# Mutating an antibody Fv against ubiquitinyl hydrolase 1

The starting design is an antibody Fv that sits against ubiquitinyl hydrolase 1 from a viral metagenome. All structures and binding effects described here are predicted, not measured.

Target: MSCLFNSLSHFIPENSFVLRQKICDYLLENKPIIDGLDTAFVLSMEQPNYIQQMRSTNTWGGGIEIQCACNLWELRVLVRNDRDHGRIIEFIPLSGKVSKTIRLYWTGGHYEPIRESHLEI

Starting design: VH: EVQLLESGGGLVQPGGSLRLSCAASGFTFSKYVMSWVRQAPGKGLEWVSSIGPYDDLTYYADSVKGRFTISRDNSKNTLYLQMNSLRAEDTAVYYCARLPIPTLDFYPGEPVWGQGTTVTVSS VL: QAVLTQPASLSASPGASASLTCTLRSGINVGRRHIYWYQQKPGSPPQYLLRYFSDSYKQQGSGVPSRFSGSKDASANAGILLISGLQSEDEADYYCMIWQGAAEVFGGGTKLTVL

This is the structural model for those sequences.
Amino acid sequence: MSCLFNSLSHFIPENSFVLRQKICDYLLENKPIIDGLDTAFVLSMEQPNYIQQMRSTNTWGGGIEIQCACNLWELRVLVRNDRDHGRIIEFIPLSGKVSKTIRLYWTGGHYEPIRESHLEI
Amino acid sequence: EVQLLESGGGLVQPGGSLRLSCAASGFTFSKYVMSWVRQAPGKGLEWVSSIGPYDDLTYYADSVKGRFTISRDNSKNTLYLQMNSLRAEDTAVYYCARLPIPTLDFYPGEPVWGQGTTVTVSS
Amino acid sequence: QAVLTQPASLSASPGASASLTCTLRSGINVGRRHIYWYQQKPGSPPQYLLRYFSDSYKQQGSGVPSRFSGSKDASANAGILLISGLQSEDEADYYCMIWQGAAEVFGGGTKLTVL
């Protein structure tokens, strides 16, 4: 099964479980994910006990966790949305400091890494 | 078919109270942040209060804090604004709004506004 | 200093373009904020037009013509609403908005006149 954390582990030298826990720790410390918005406010809008549920390997990661990964590992992440005619969404670290660019695609049910030969749009 | 319909406005003396209601239909009310935004005659838009879908998290503009209370009843698909200790500067059209938070993967729908209900605070 | 500053009025001819600015106060970087735009016609509630963060991260409101678009001017620290091919029905008040903490912060609005 491919999921966001497995896809990120292709580019980050951590296993997917450790990646998940580090991202959840980032959120628990109320560190910013969207400038101008309080992270606790954002998480409360998604669901109660968001962080506790996200620590479970049965919970799908999404854009919140992608932004955390950008901030934690200085990544620029390009996500191709196959459900929206291949439209690309860009995530950048809030610091603006980018050490590496990675590419994922979202197939409507999960995330997968994109090979270099498929870099168009 | 998303609809928001405000009611409960009227003429009230300074120091008085009113309770506004907003009836929601056409969407899963319990999943959305709801807000009150007001507009004084001839003026711009001013955020008043917001309430989250979970844990009854509430937020208020400084101008109304301590006097206004936002609440919701998800079983009735209804948003409320209890306004106490009303002042002349509270005179405005009050809009109910469903305003999405920019989630990084979700576009849960665009903002929707009701038609407004008028509150006039006058001696 | 107001959080968001919009010019009070702007005039333009039918068929022309109008560029409406929303300047963020010093200390708030426009490049790092989602800018929301609303249209309000007399006697009506505001209507959502669009949200702009970047060309790869934006949302057009349902039914909003593509002649409405968002952008940013980083040197001016401003969000921009561009309306091309102006029509008489575009005459309205236009508000920008940003999130600040858990608060929705609106600009003062720009009255667009189409003559």

Numbering is sequential along each chain, and binder residues are marked VH or VL. VH V33, P53, Y54 and I101 surround target M45, while VH Y59, VH I101, VL W99 and VL A102 meet target F41 on the same helix. VH L104 reaches target I34, G63, Q67 and F91. Along a target loop, VL R32 forms a salt bridge with D35, and VL G101 shares a backbone hydrogen bond with G36.

## VH V33K and VL A102S

What do VH V33K and VL A102S do together? The modelled interaction gets stronger, and this mutant becomes the working design. The longer CDR-H1 lysine keeps target M45 and also reaches F41, which the CDR-L3 serine touches as alanine did. VH I101 adds target V42. Broader coverage of the helix may explain the gain, though neither mutation is tested alone.

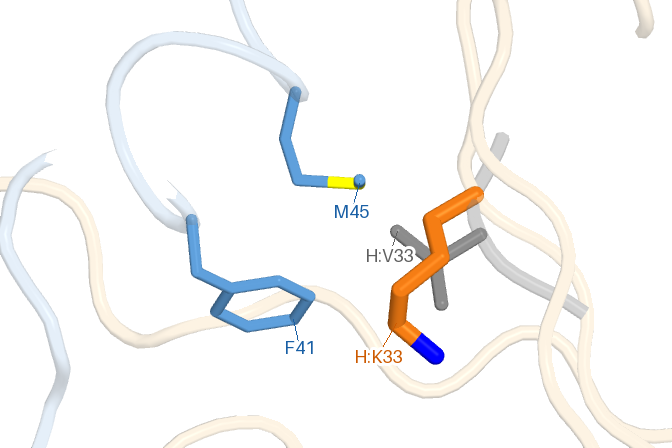
VH V33K beside target F41 and M45, with the old side chain gray, the new one orange and target residues blue. Here and below, any dashes link polar atoms that lie close in one sampled model; only those that persist from model to model count as bonds in the text.

## VH T103Q

How does VH T103Q fare in CDR-H3? It makes the modelled interaction much weaker. Threonine only grazes target E46, and glutamine finds no lasting partner. Its neighbours VH I101, P102 and L104 lose target V42, L37 and Q67 respectively, suggesting that the long polar side chain unsettles the loop.

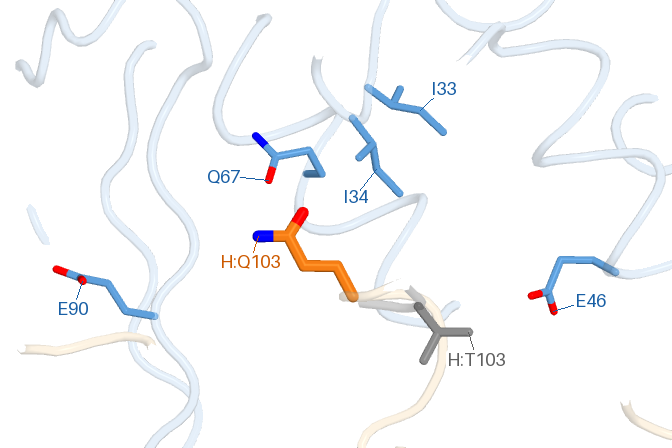
VH T103Q with target I34, E46 and Q67.

## VH Y59D and VL R32N

What follows from pairing VH Y59D with VL R32N? The modelled interaction gets far weaker, and the mutant cannot be placed reliably. It gives up the ring that lay against target F41 and the arginine that paired with target D35 and bonded to the L94 backbone. Either loss could matter.

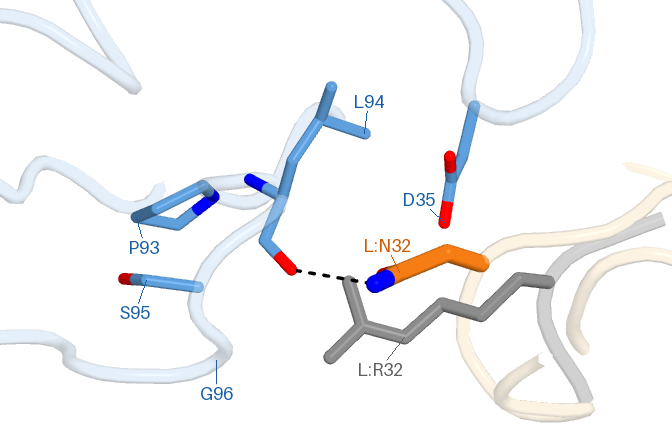
VL R32N with target D35 and L94.

## VH Y59N

What about VH Y59N on its own? A much weaker modelled interaction results. With the pose uncertain, the new contacts are unknown, but a small amide probably cannot replace this CDR-H2 ring against target F41.

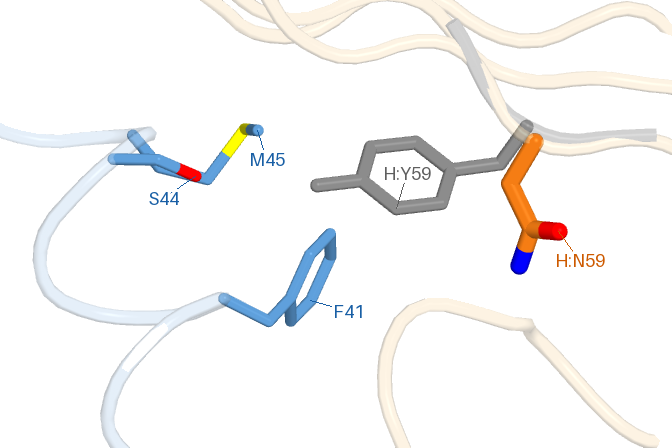
VH Y59N, overlaid on the working design's pose, with target F41, S44 and M45.

## VH F106V

Does VH F106V change anything? The modelled interaction stays about the same, and the working design keeps phenylalanine. That CDR-H3 ring touches target V79, N81, I89 and W106, whereas valine holds no consistent contact. The contacts do not explain why this costs so little.

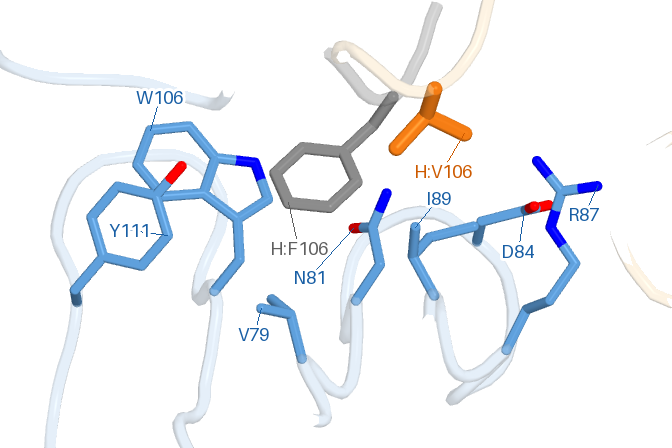
VH F106V with target V79, N81, I89 and W106.

## VH Y107G and VL W99Y

Where do VH Y107G and VL W99Y lead? The modelled interaction is essentially unchanged, and neither is kept. Glycine drops the contact with target W106, while the CDR-L3 tyrosine retains target L37 but loses F41. Both lost contacts appear dispensable in this setting.

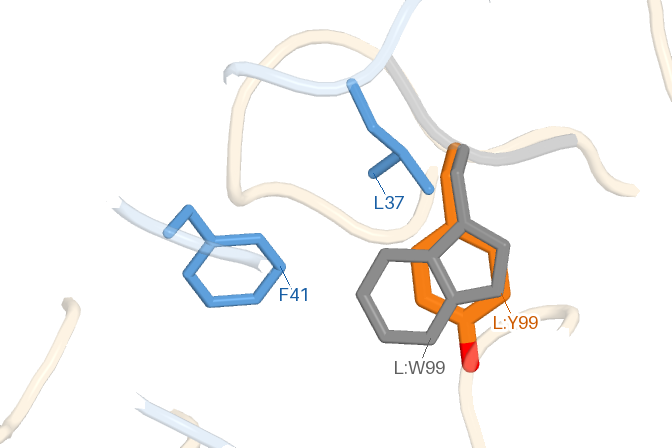
VL W99Y with target L37 and F41.

## VL R32W

What is the effect of VL R32W in CDR-L1? The modelled interaction gets weaker. Tryptophan still rests against target L94, but loses the hydrogen bond to its backbone and the salt bridge to target D35. Bulk seems a poor substitute for arginine's charge and hydrogen bonding here.

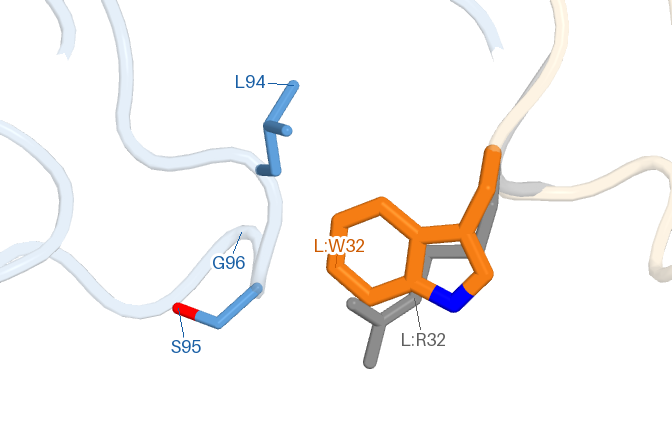
VL R32W, with the earlier binder overlaid on the new pose, beside target L94, S95 and G96.

## VH K33G and VH G52K

What if VH K33G and G52K move a lysine from CDR-H1 to CDR-H2? The modelled interaction becomes far weaker. The new lysine touches target F41 and hydrogen-bonds to S44, and further contacts appear with target M45 and I89. However, VH G33 hardly reaches target M45, and VH I101 loses target F41 and V42. The lost packing may outweigh the additions.

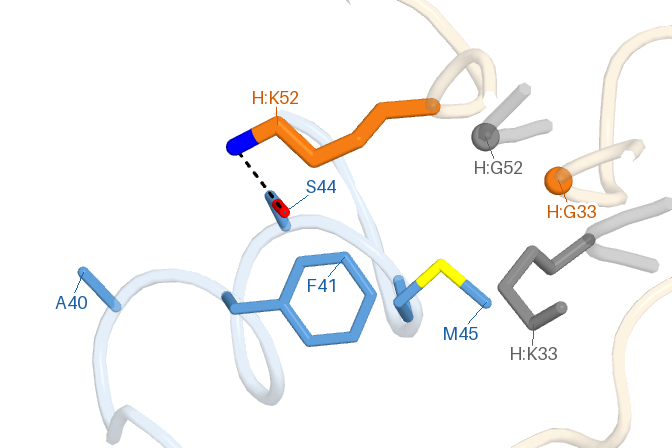
VH G52K and K33G with target F41, S44 and M45.

## VL R33L and VL G101W

How do VL R33L and G101W perform? They leave the modelled interaction much weaker, with no dependable pose. In the working design, VL R33 lies against target D35 and G36, and VL G101 bonds backbone to backbone with target G36 and D38. Tryptophan may crowd that close approach, while leucine removes a positive charge near an acidic loop.

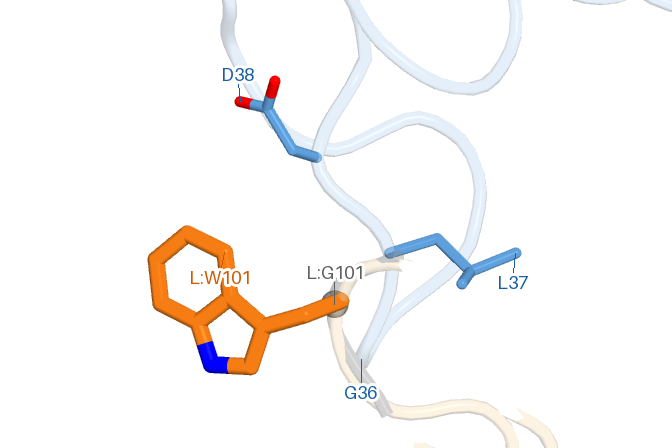
VL G101W with target G36, L37 and D38.

## VH P53M and VH D105Y

What comes of VH P53M with D105Y? The modelled interaction gets far weaker, and the binder's placement is uncertain. The proline had touched target M45. The aspartate had bonded to the target G63 backbone, despite sitting near the like charge of target E46. Any relief from that repulsion apparently fails to offset the other changes.

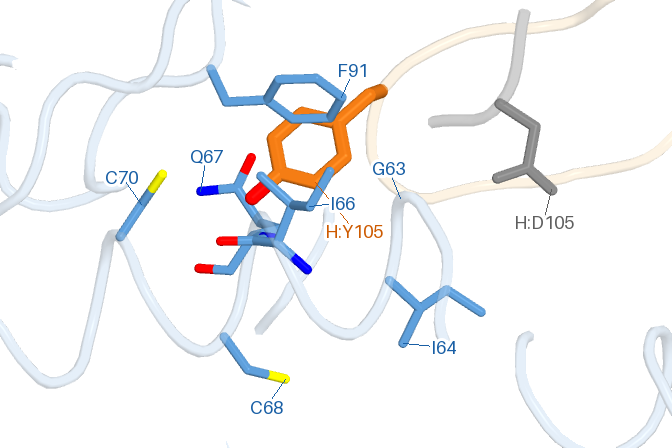
VH D105Y, overlaid on the working design's pose, with target G63, Q67 and F91.

## VH K33P and VH T103I

How does the interface respond to VH K33P and T103I? The modelled interaction gets stronger, and both join VL A102S in the working design. Proline keeps target M45 but gives up F41, while isoleucine nestles against target I34, G63, I64 and Q67. VH Y59 gains a hydrogen bond to target S44 and VH P102 reaches target I34, though VH Y54 and I101 shed contacts. Given glutamine's result at VH 103, hydrophobic packing is a plausible cause, but proline's share cannot be separated.

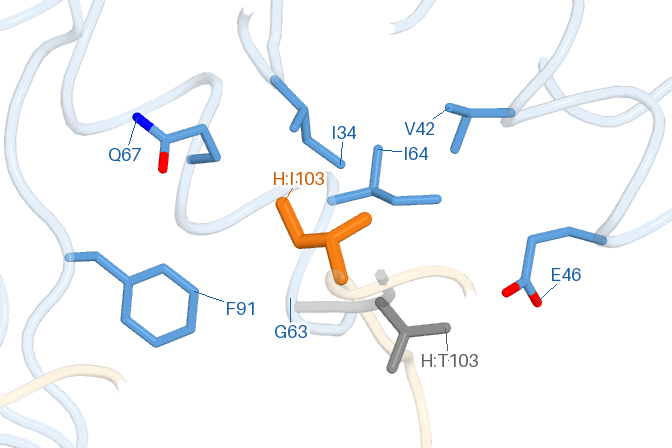
VH T103I with target I34, G63, I64 and Q67.

## VH Y59F and VH P102I

What happens with VH Y59F and P102I? The modelled interaction turns much weaker. Phenylalanine keeps target F41, but loses M45 and lacks the hydroxyl to bond with target S44. Isoleucine only brushes target I34, where proline met both I34 and L37. The hydroxyl, proline's shaping of CDR-H3, or both may be important.

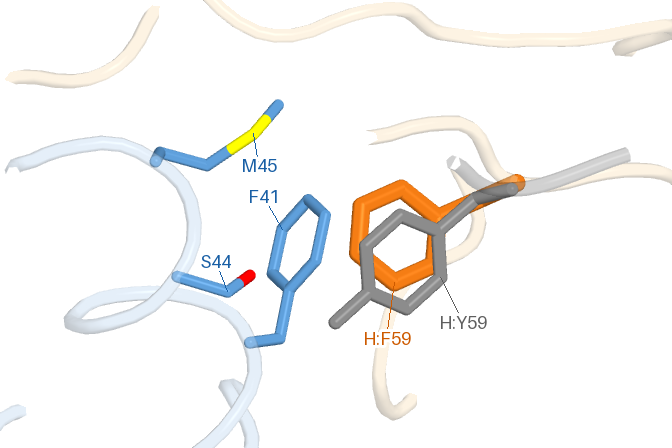
VH Y59F with target F41, S44 and M45.

## VL S56Y and VL S102W

What do the larger side chains of VL S56Y and S102W bring? They give a far weaker modelled interaction. Tyrosine stays against target E90 without serine's backbone hydrogen bond, and tryptophan loses target F41. Although VL F53 gains target I92, one or both rings probably fit poorly.

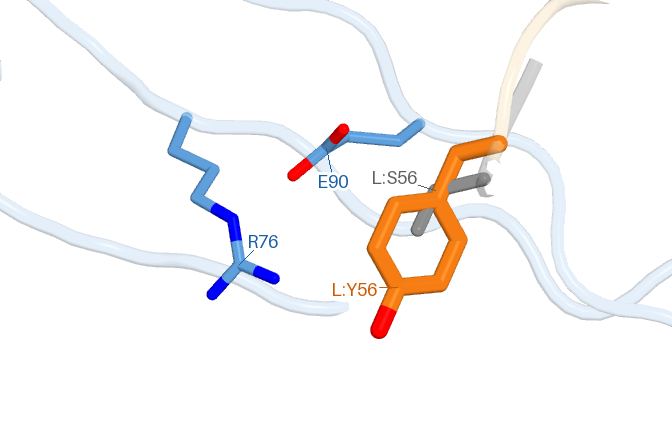
VL S56Y with target R76 and E90.

## VH F106Y and VL G101E

How does VH F106Y combine with VL G101E? The modelled interaction gets weaker. Tyrosine trades a faint contact with target W106 for faint ones with G63, N81 and Y111. Glutamate keeps the backbone bond to target G36 but loses the one to D38, perhaps through charge repulsion. VH Y59 also loses its bond to target S44, and new contacts elsewhere do not appear to compensate.

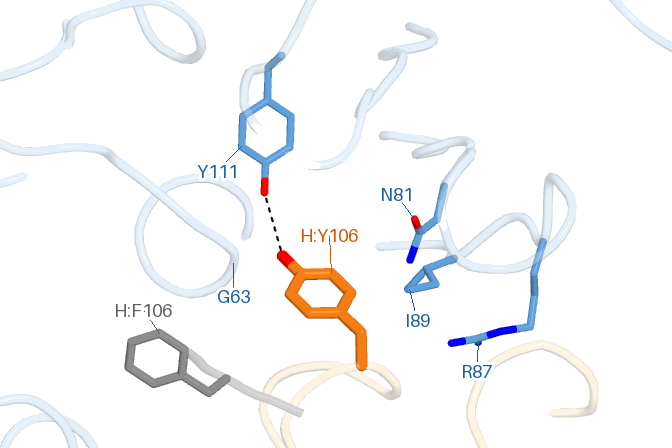
VH F106Y, with the earlier binder overlaid on the new pose, beside target G63, N81 and Y111.

## VL Y57D

What does VL Y57D do in CDR-L2? The modelled interaction gets far stronger, and the mutation is kept. Tyrosine touched only target I89, whereas aspartate lies along I88, I89 and E90 and hydrogen-bonds to the E90 backbone. The shorter side chain may let the loop settle against this strand. Elsewhere, VH I101 regains target F41 and VH L104 adds target V42 and M45, while a few other contacts lapse, suggesting a wider adjustment.

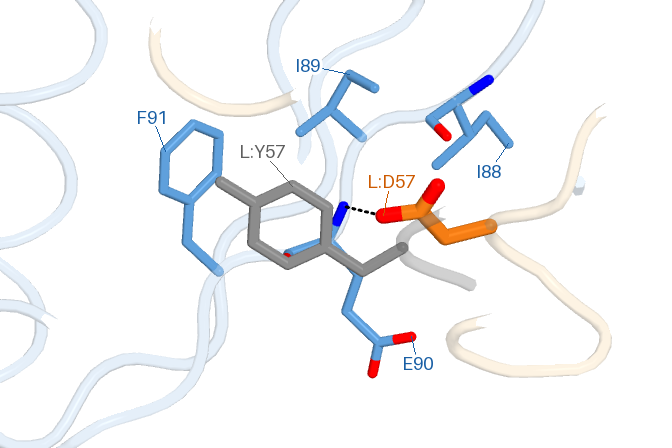
VL Y57D with target I88, I89, E90 and F91.

## VH V33P and T103I with VL Y57D and A102S

The best design of the series differs from the start by these mutations. Its modelled interaction is far stronger than the starting design's, and its interface is predicted with confidence.

Final design: VH: EVQLLESGGGLVQPGGSLRLSCAASGFTFSKYPMSWVRQAPGKGLEWVSSIGPYDDLTYYADSVKGRFTISRDNSKNTLYLQMNSLRAEDTAVYYCARLPIPILDFYPGEPVWGQGTTVTVSS VL: QAVLTQPASLSASPGASASLTCTLRSGINVGRRHIYWYQQKPGSPPQYLLRYFSDSDKQQGSGVPSRFSGSKDASANAGILLISGLQSEDEADYYCMIWQGSAEVFGGGTKLTVL

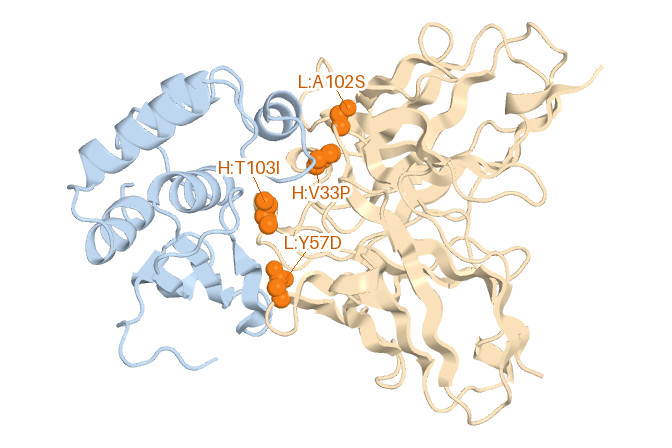
The final complex, with the target pale blue, the binder pale orange and side chains that differ from the start as orange spheres.

What does this target want from a binder? The predictions favor hydrophobic cover for target F41 and M45, supplied by VH P33, P53, I101 and L104. They prefer tyrosine at VH 59, where the ring meets target F41 and the hydroxyl can bond to S44. Isoleucine appears to suit VH 103, which ends up against target I34 and F91.

Around that core, they favor close polar contacts: aspartate at VL 57 by the target E90 backbone, glycine at VL 101 by target G36 and D38, and arginines at VL 32 and 33 by target D35, with VL R33 forming the final salt bridge.

They disfavor a small polar residue at VH 59, glutamine at VH 103 and tryptophan at VL 32. Paired mutations argue, less directly, against glycine at VH 33, replacing VH P53, P102 or D105, and adding bulk at VL 56, 101 or 102. VH 106, VH 107 and VL 99 tolerate smaller residues in the backgrounds tested, so touching the target does not by itself make a side chain essential.